# Designing a minibinder against lysozyme

Our target is lysozyme from Enterobacteriaceae: MSIETDVIELLKKLEGTKQYQTKMKYFRNGMFHIYKDSEGFETIGYGHLVKQSERSKFVNGITEQQADQLLLVDYQKAKRDADSFNLDLPERWNALVSILVFQLGKAGYSKFVKHLAALKNRNYATAIVELKNSKLYQQTPNRIDQLLYWVTN

We start from this binder: SEELLKMIKEGKDEAEEIVRAENEGYEVIDVDTDVLELNPEKKTIVIEAKATIKNEDGEEIRKYRIKLLARKHRGELEAQLKEFKRLN

Modelled complex:
């Protein structure tokens, strides 16, 4: 499978799979529908925030292909932001950086100074240690461990 | 604080986008935005927007009260419409 295919599947698990969304009745009648997330924000597909300018396109639901396209566009922005760090890593490590930027944003990820410095020097063991010394890891240890397993295997 | 300034900027930008979309099909010369209320605890901002519309008979000012919810999503401050009311 391609790296991009693997990343998209990981992001779907992060944002809520179709099976989860079927259980929650966000996916119904073959379509993803607008729902409110835990903070009251209108959301559709795989964690896409509904902008007012887009709302009319989504009010009757969207197909799985449209939800996949929204996720891909959202991920491509994160990938461009991740590329701006100029780390030039092995493919799976670049993907990990893109996933972390997807979750945290460029500014949020940039605060991981020791982790980033380790990556710049290709010190992957140190980069792992510094990522695990983060509040992100404390909050979602299983998720980060799965990402790190995927990257190192 | 820098976070409050970002909330104001994002709220004003989103309010302008909403008002321009509401007036699609008209010649919108300008959209002026003022913050009426800011509540960092509830993560809400209320903006008065004034759109200057040019038509054959001159200029018209359309006023709106816009309440937005702002929160971080994937590390970026985003604003989403909660209330929208034309004032005139």
């Amino acid at each position: 499978m391609s790296i991009e295919t693997d990343v998209i599947e990981l992001l779907k698990k992060l944002e809520g799979t179709k099976q989860y969304q079927t259980k929650m009745k966000y996916f119904r009648n073959g379509m993803f529908h607008i729902y409110k997330d835990s903070e009251g924000f209108e959301t559709i597909g795989y964690g896409h925030l509904v902008k007012q300018s887009e709302r009319s396109k989504f009010v009757n639901g969207i197909t799985e292909q449209q939800a996949d396209q929204l996720l891909l566009v959202d991920y491509q922005k994160a990938k461009r932001d991740a590329d701006s760090f100029n780390l030039d890593l092995p493919e799976r490590w670049n993907a990990l950086v893109s996933i972390l930027v997807f979750q945290l944003g460029k500014a949020g990820y940039s605060k991981f100074v020791k982790h980033l410095a380790a990556l710049k020097n290709r010190n992957y063991a140190t980069a792992i240690v510094e990522l695990k010394n983060s509040k992100l890891y404390q909050q979602t240890p299983n998720r980060i461990d799965q990402l790190l397993y995927w990257v190192t295997n | 604080s820098e976070e409050l300034l970002k909330m104001i900027k994002e709220g004003k930008d989103e309010a302008e986008e909403i008002v321009r979309a509401e007036n699609e099909g008209y010649e919108v010369i300008d959209v002026d935005t003022d913050v009426l209320e800011l509540n960092p605890e509830k993560k809400t901002i209320v903006i008065e927007a004034k759109a200057t519309i040019k038509n054959e008979d001159g200029e018209e000012i359309r006023k709106y009260r816009i309440k937005l919810l702002a929160r971080k999503h994937r590390g970026e401050l985003e604003a989403q419409l909660k209330e929208f009311k034309r004032l005139n």

Nothing here is measured in an experiment; structures and binding effects alike are computed predictions.

## The binder's loop at position 74, nearby strands and first helix

For the R74K and K82E mutant, the predicted binding affinity declines. One change shortens a positive side chain in a loop, and the other reverses a charge on strand 4. Neither this mutant nor the starting design can be placed reliably on the target, so we have no contacts to explain the result. We keep the starting design.

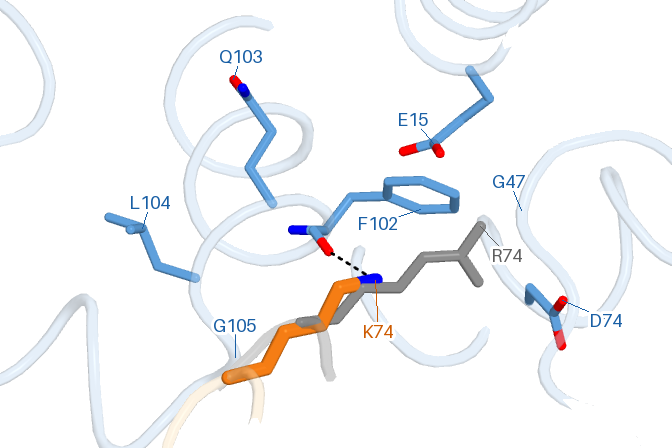
R74K near target E15, D74 and F102, with the old side chain in gray, the new one in orange and target residues in blue. The close-ups each come from a single predicted structure, whose polar contacts are dashed; some don't hold up in repeat predictions, and the text doesn't count them.

The I18L and K82F mutant is also built from the starting design, and it is predicted to be the weaker binder. It reshapes a hydrophobic side chain on helix 1 and puts a ring on strand 4. Its position on the target remains uncertain, and we drop both changes.

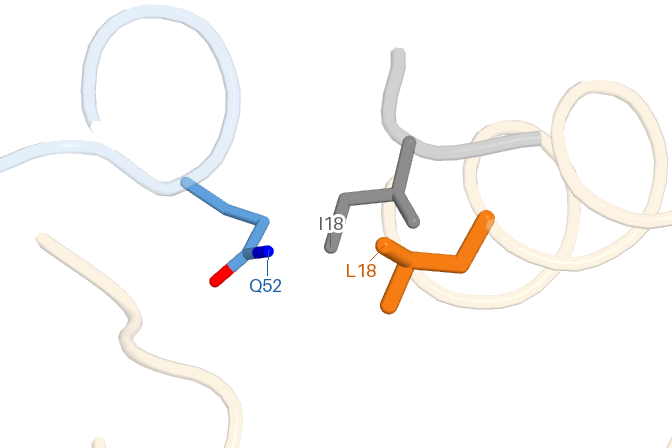
I18L beside target Q52.

For the H73L mutant, the computed strength of binding shrinks. Leucine replaces a polar ring on strand 3, but making this position greasy is not enough to produce a well-defined complex. The histidine stays.

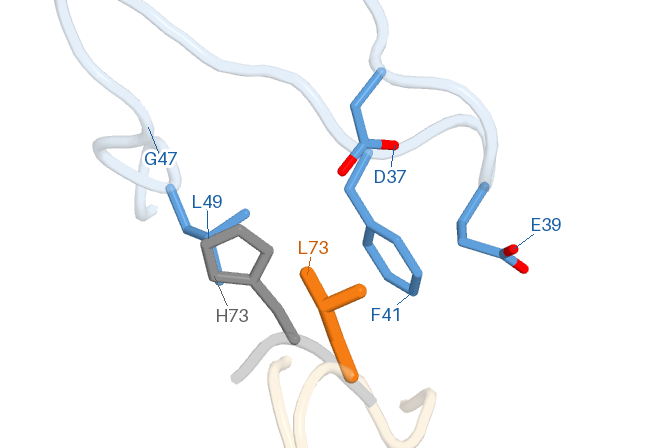
H73L with target D37, E39, F41, G47 and L49.

With H73V, R74M and G75S together, the expected affinity falls. The loop gives up a positive charge and a flexible glycine, while strand 3 gains a small branched side chain. Without a trustworthy pose we can't say which matters, and none is kept.

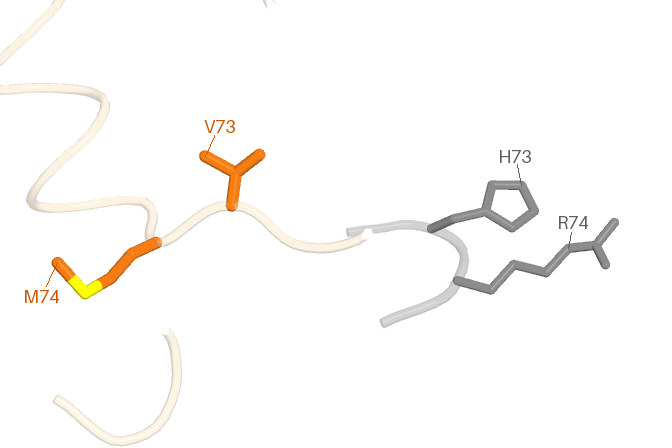
R74M and H73V, with the old binder laid onto the new pose and no target residue close enough to draw.

Next we build E76K from the starting design, and it is modelled as the stronger binder. We now have a complex we can read, although the new lysine on strand 4 makes no consistent contact in it. Reversing the charge may help the neighboring loop approach acidic target residues, but the contacts don't show that. This mutant becomes the best design so far.

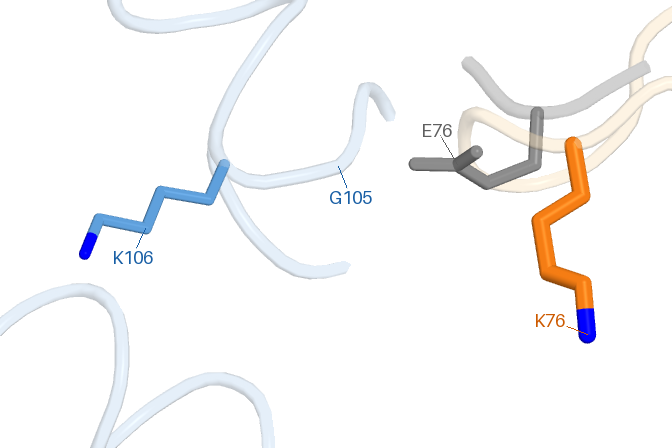
E76K near target G105 and K106.

## Around target E15, F41 and L49

When we add R74K, the predicted strength of binding shrinks sharply. The binder's arginine forms salt bridges with target E15 and D74, hydrogen-bonds to the backbone of target Y46 and rests against target F102. With lysine, the binder no longer has a reliable placement. The charge is the same, so this design probably depends on arginine's reach and its broad, hydrogen-bonding tip. We set the mutant aside.

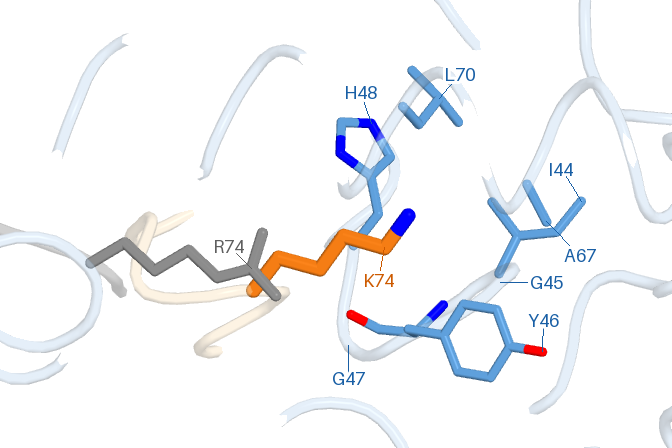
R74K laid onto the earlier design's pose, near target G45, Y46, G47 and H48.

For the H73F, R74K and E78V mutant, the predicted affinity improves greatly. Look first at the strands. Binder H73 lies against target L49 and hydrogen-bonds to the backbone of target G47; phenylalanine gives up that bond and touches both F41 and L49 on the target. Binder E78 also leans on L49, and valine there meets F41 as well. Nonpolar side chains plausibly suit this greasy patch, since covering it no longer means drawing polar groups away from water.

In the loop, K74 keeps the salt bridge to target E15, hydrogen-bonds to the backbone of target G47 and lies along target Q103. Its own backbone bonds to that of target G105. Helix 1 engages too, with binder E14 hydrogen-bonding to target S53 and binder I18 settling against that serine. Meanwhile, binder K43 and R71 lose their salt bridges to target E39 and D37, and binder L69 leaves target F41.

So a lysine that is costly alone is accommodated in this company, perhaps because the binder sits differently. We can't divide the credit, and all three changes go forward.

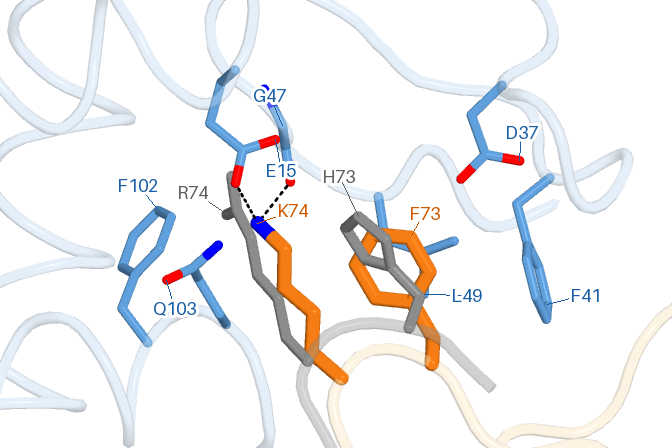
R74K and H73F with target E15, F41, G47, L49 and Q103.

## Target Q52 and S53, the hydrophobic patch and the loop

The I18F mutant is built from the best design so far, and it is predicted to be by far the weaker binder. Isoleucine fits against target Q52 and S53, whereas phenylalanine leaves no dependable complex. The ring is probably too bulky for that spot, so we keep I18.

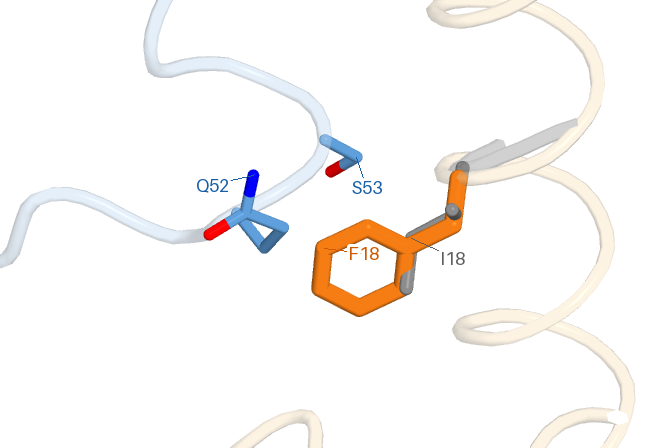
I18F laid onto the earlier design's pose, beside target Q52 and S53.

For the I18R, K74Y and V78D mutant, the computed strength of binding drops steeply. Charges replace the hydrophobic side chains that meet target Q52 and S53 and target F41 and L49, and tyrosine cannot form lysine's salt bridge with target E15. Any of these could explain why the pose becomes uncertain, and we discard them all.

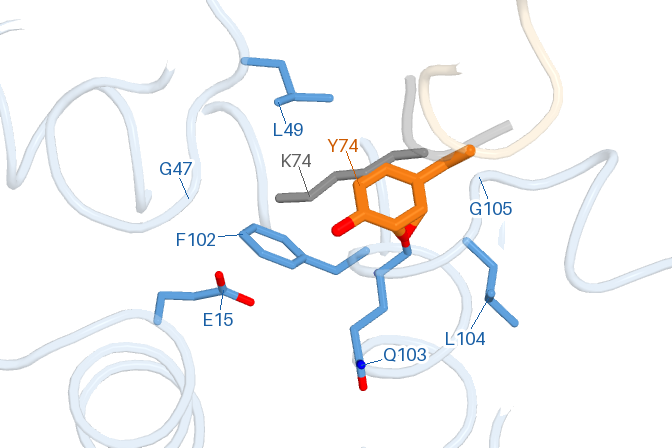
K74Y with target E15, G47, F102, Q103 and G105.

For the F73Y mutant, the modelled affinity declines severely. The ring still touches target F41 and L49, but contacts shift elsewhere. Binder E14 loses its hydrogen bonds to target S53 and its salt bridge to target K51, which pairs with binder E17 instead. Binder K74 gains a hydrogen bond to the backbone of target F102 and a contact with target L104. The added hydroxyl may be awkward to bury and may nudge the whole binder. Phenylalanine stays.

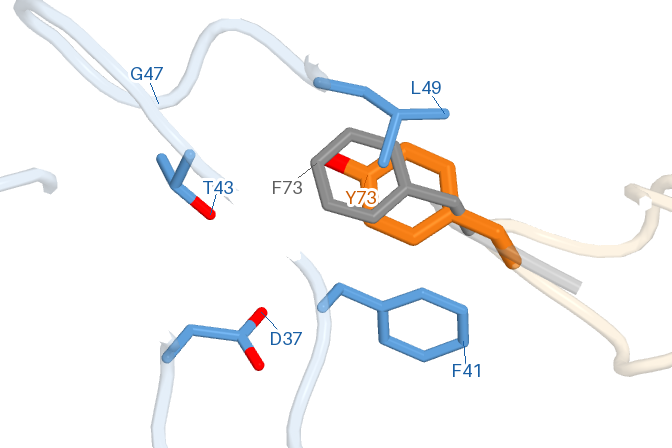
F73Y among target D37, F41, T43, G47 and L49.

We build E10D, R71L and K74Q into the best design so far, and the mutant is expected to be much the weaker binder. Binder E10 only grazes target K51, while binder R71 hydrogen-bonds to the backbone of target E39 and rests on target F41. Leucine has no side-chain donor, and glutamine at 74 offers target E15 no opposite charge. No clear pose survives to separate these effects, and nothing is carried forward.

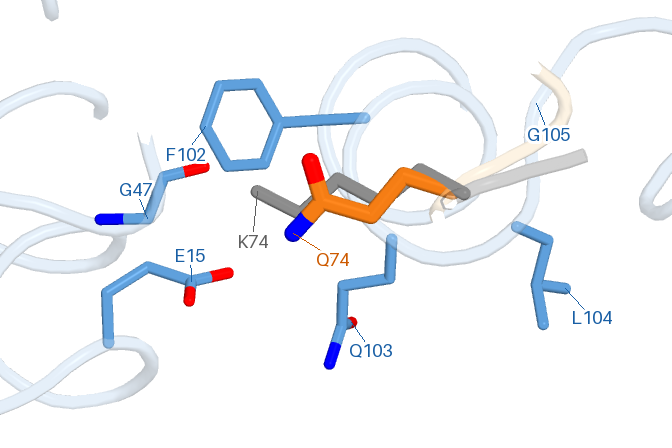
K74Q laid onto the earlier design's pose, near target E15, G47, Q103 and G105.

For the R71M and K74S mutant, the predicted strength of binding shrinks greatly, and the placement is again unreliable. Methionine keeps some of arginine's length without its polar tip, and serine is short and neutral. Losing the salt bridge to target E15 is a plausible common thread for tyrosine, glutamine and serine at 74, although none is tested alone. We keep R71 and K74.

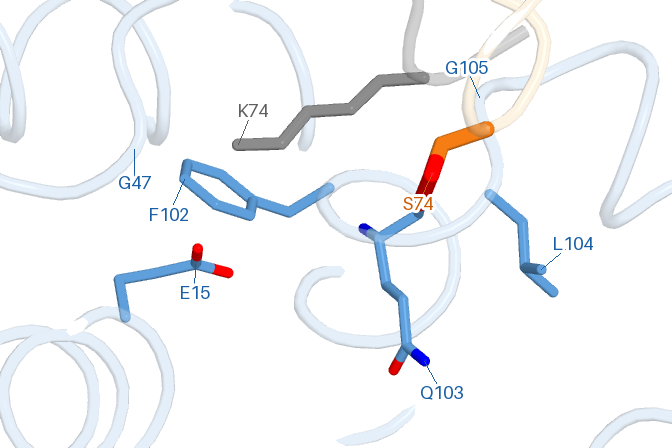
K74S with target E15, G47, Q103 and G105.

## The rim of the interface

For the E17A and D57N mutant, the computed affinity improves. Binder position 17 just brushes target S53 before and after, and position 57, in a loop, has no lasting contact either way. Binder E14 even loses its salt bridge to target K51. The contacts don't explain the gain, though alanine's preference for helices or the reduced negative charge might. Both changes join the best design so far.

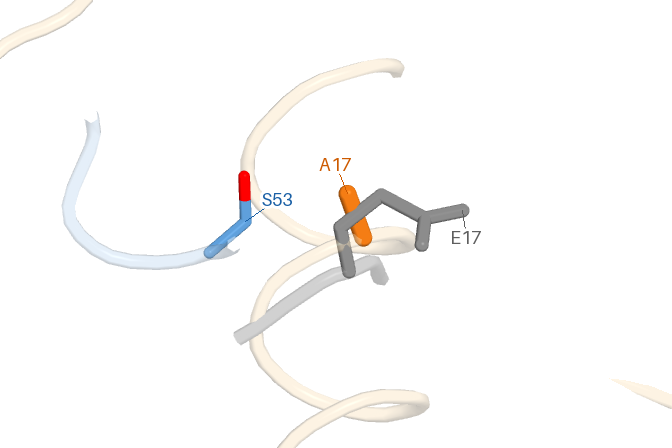
E17A beside target S53.

The K76E and L81D mutant is built from that design, and it is predicted to be the weaker binder. Binder K76 sits near the like charge of target K77; glutamate removes that pairing and hydrogen-bonds to the backbone of target K106. Further along strand 4, aspartate at 81 still touches target Q52, but it puts a charge where leucine offers a nonpolar surface. That may outweigh any benefit at 76, and we set this mutant aside.

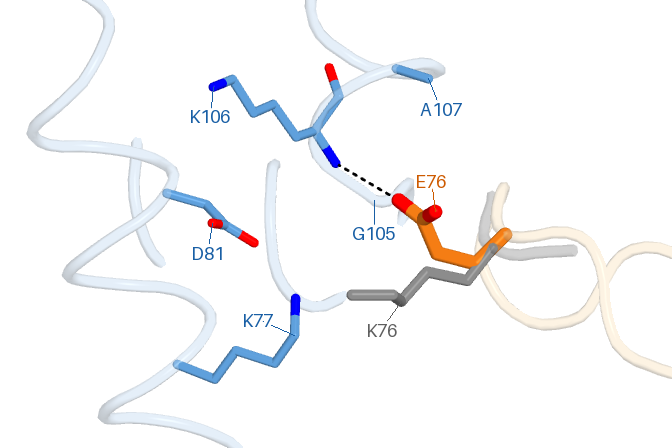
K76E with target K77, D81, G105, K106 and A107.

For the L68F and K76E mutant, the predicted strength of binding grows. Position 68, on strand 3, makes no consistent target contact as either residue. Position 76 trades one like-charged neighbor, target K77, for another, target D81. Elsewhere, binder E14 gains a hydrogen bond to the backbone of target Q52, and binder A21 loses touch with target S53.

Perhaps F68 adjusts how the binder presents its helix, but the direct contacts leave the gain unexplained. Because this mutant shares K76E with the previous one, L81D looks the likelier cause of that earlier loss. We keep L68F and K76E, which returns position 76 to its starting residue.

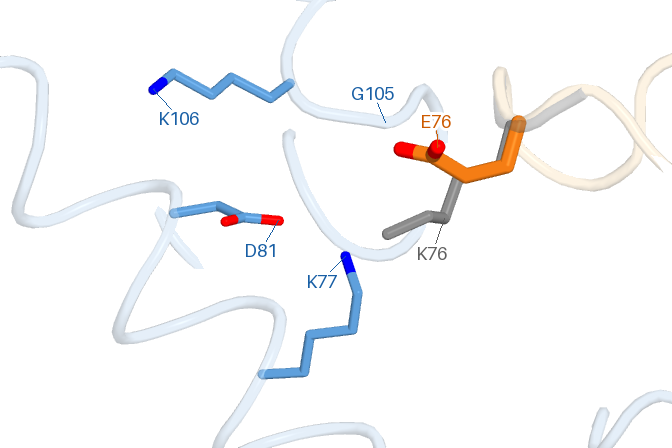
K76E with target K77, D81, G105 and K106.

## The interface as a whole

That mutant is the best design overall, and it is predicted to bind far better than the start. It carries E17A, D57N, L68F, H73F, R74K and E78V.

Here is its sequence: SEELLKMIKEGKDEAEAIVRAENEGYEVIDVDTDVLELNPEKKTIVIEAKATIKNENGEEIRKYRIKFLARKFKGELVAQLKEFKRLN

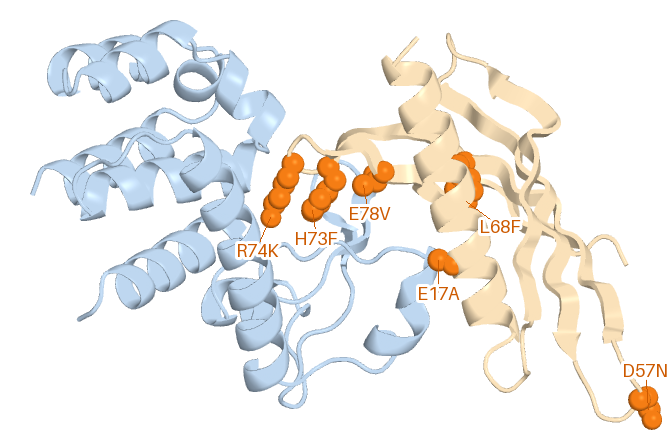
The final complex, with the target in pale blue, the binder in pale orange and side chains that differ from the start as orange spheres.

So what does this target want? The predictions favor nonpolar cover for target F41 and L49, supplied by phenylalanine at binder position 73 and valine at 78. Beside them, arginine at 71 rests on target F41 and bonds to the backbone of target E39. They also favor a long, positive side chain at 74 to pair with target E15: arginine with the original polar residues at 73 and 78, while lysine serves once F73 and V78 are present.

Along target K51, Q52 and S53, the favored design combines polar and nonpolar contacts. Binder E10 forms a salt bridge with K51, and binder E14 hydrogen-bonds to Q52 and S53. The aliphatic I18 and L81 of the binder both sit against Q52. Binder position 76 shows no fixed preference for either charge.

The predictions argue against a hydroxyl on the ring at 73 and a bulky aromatic at 18. Less directly, because these changes come in groups, they also discourage neutral residues at 71 and 74 and charged ones at 18, 78 and 81.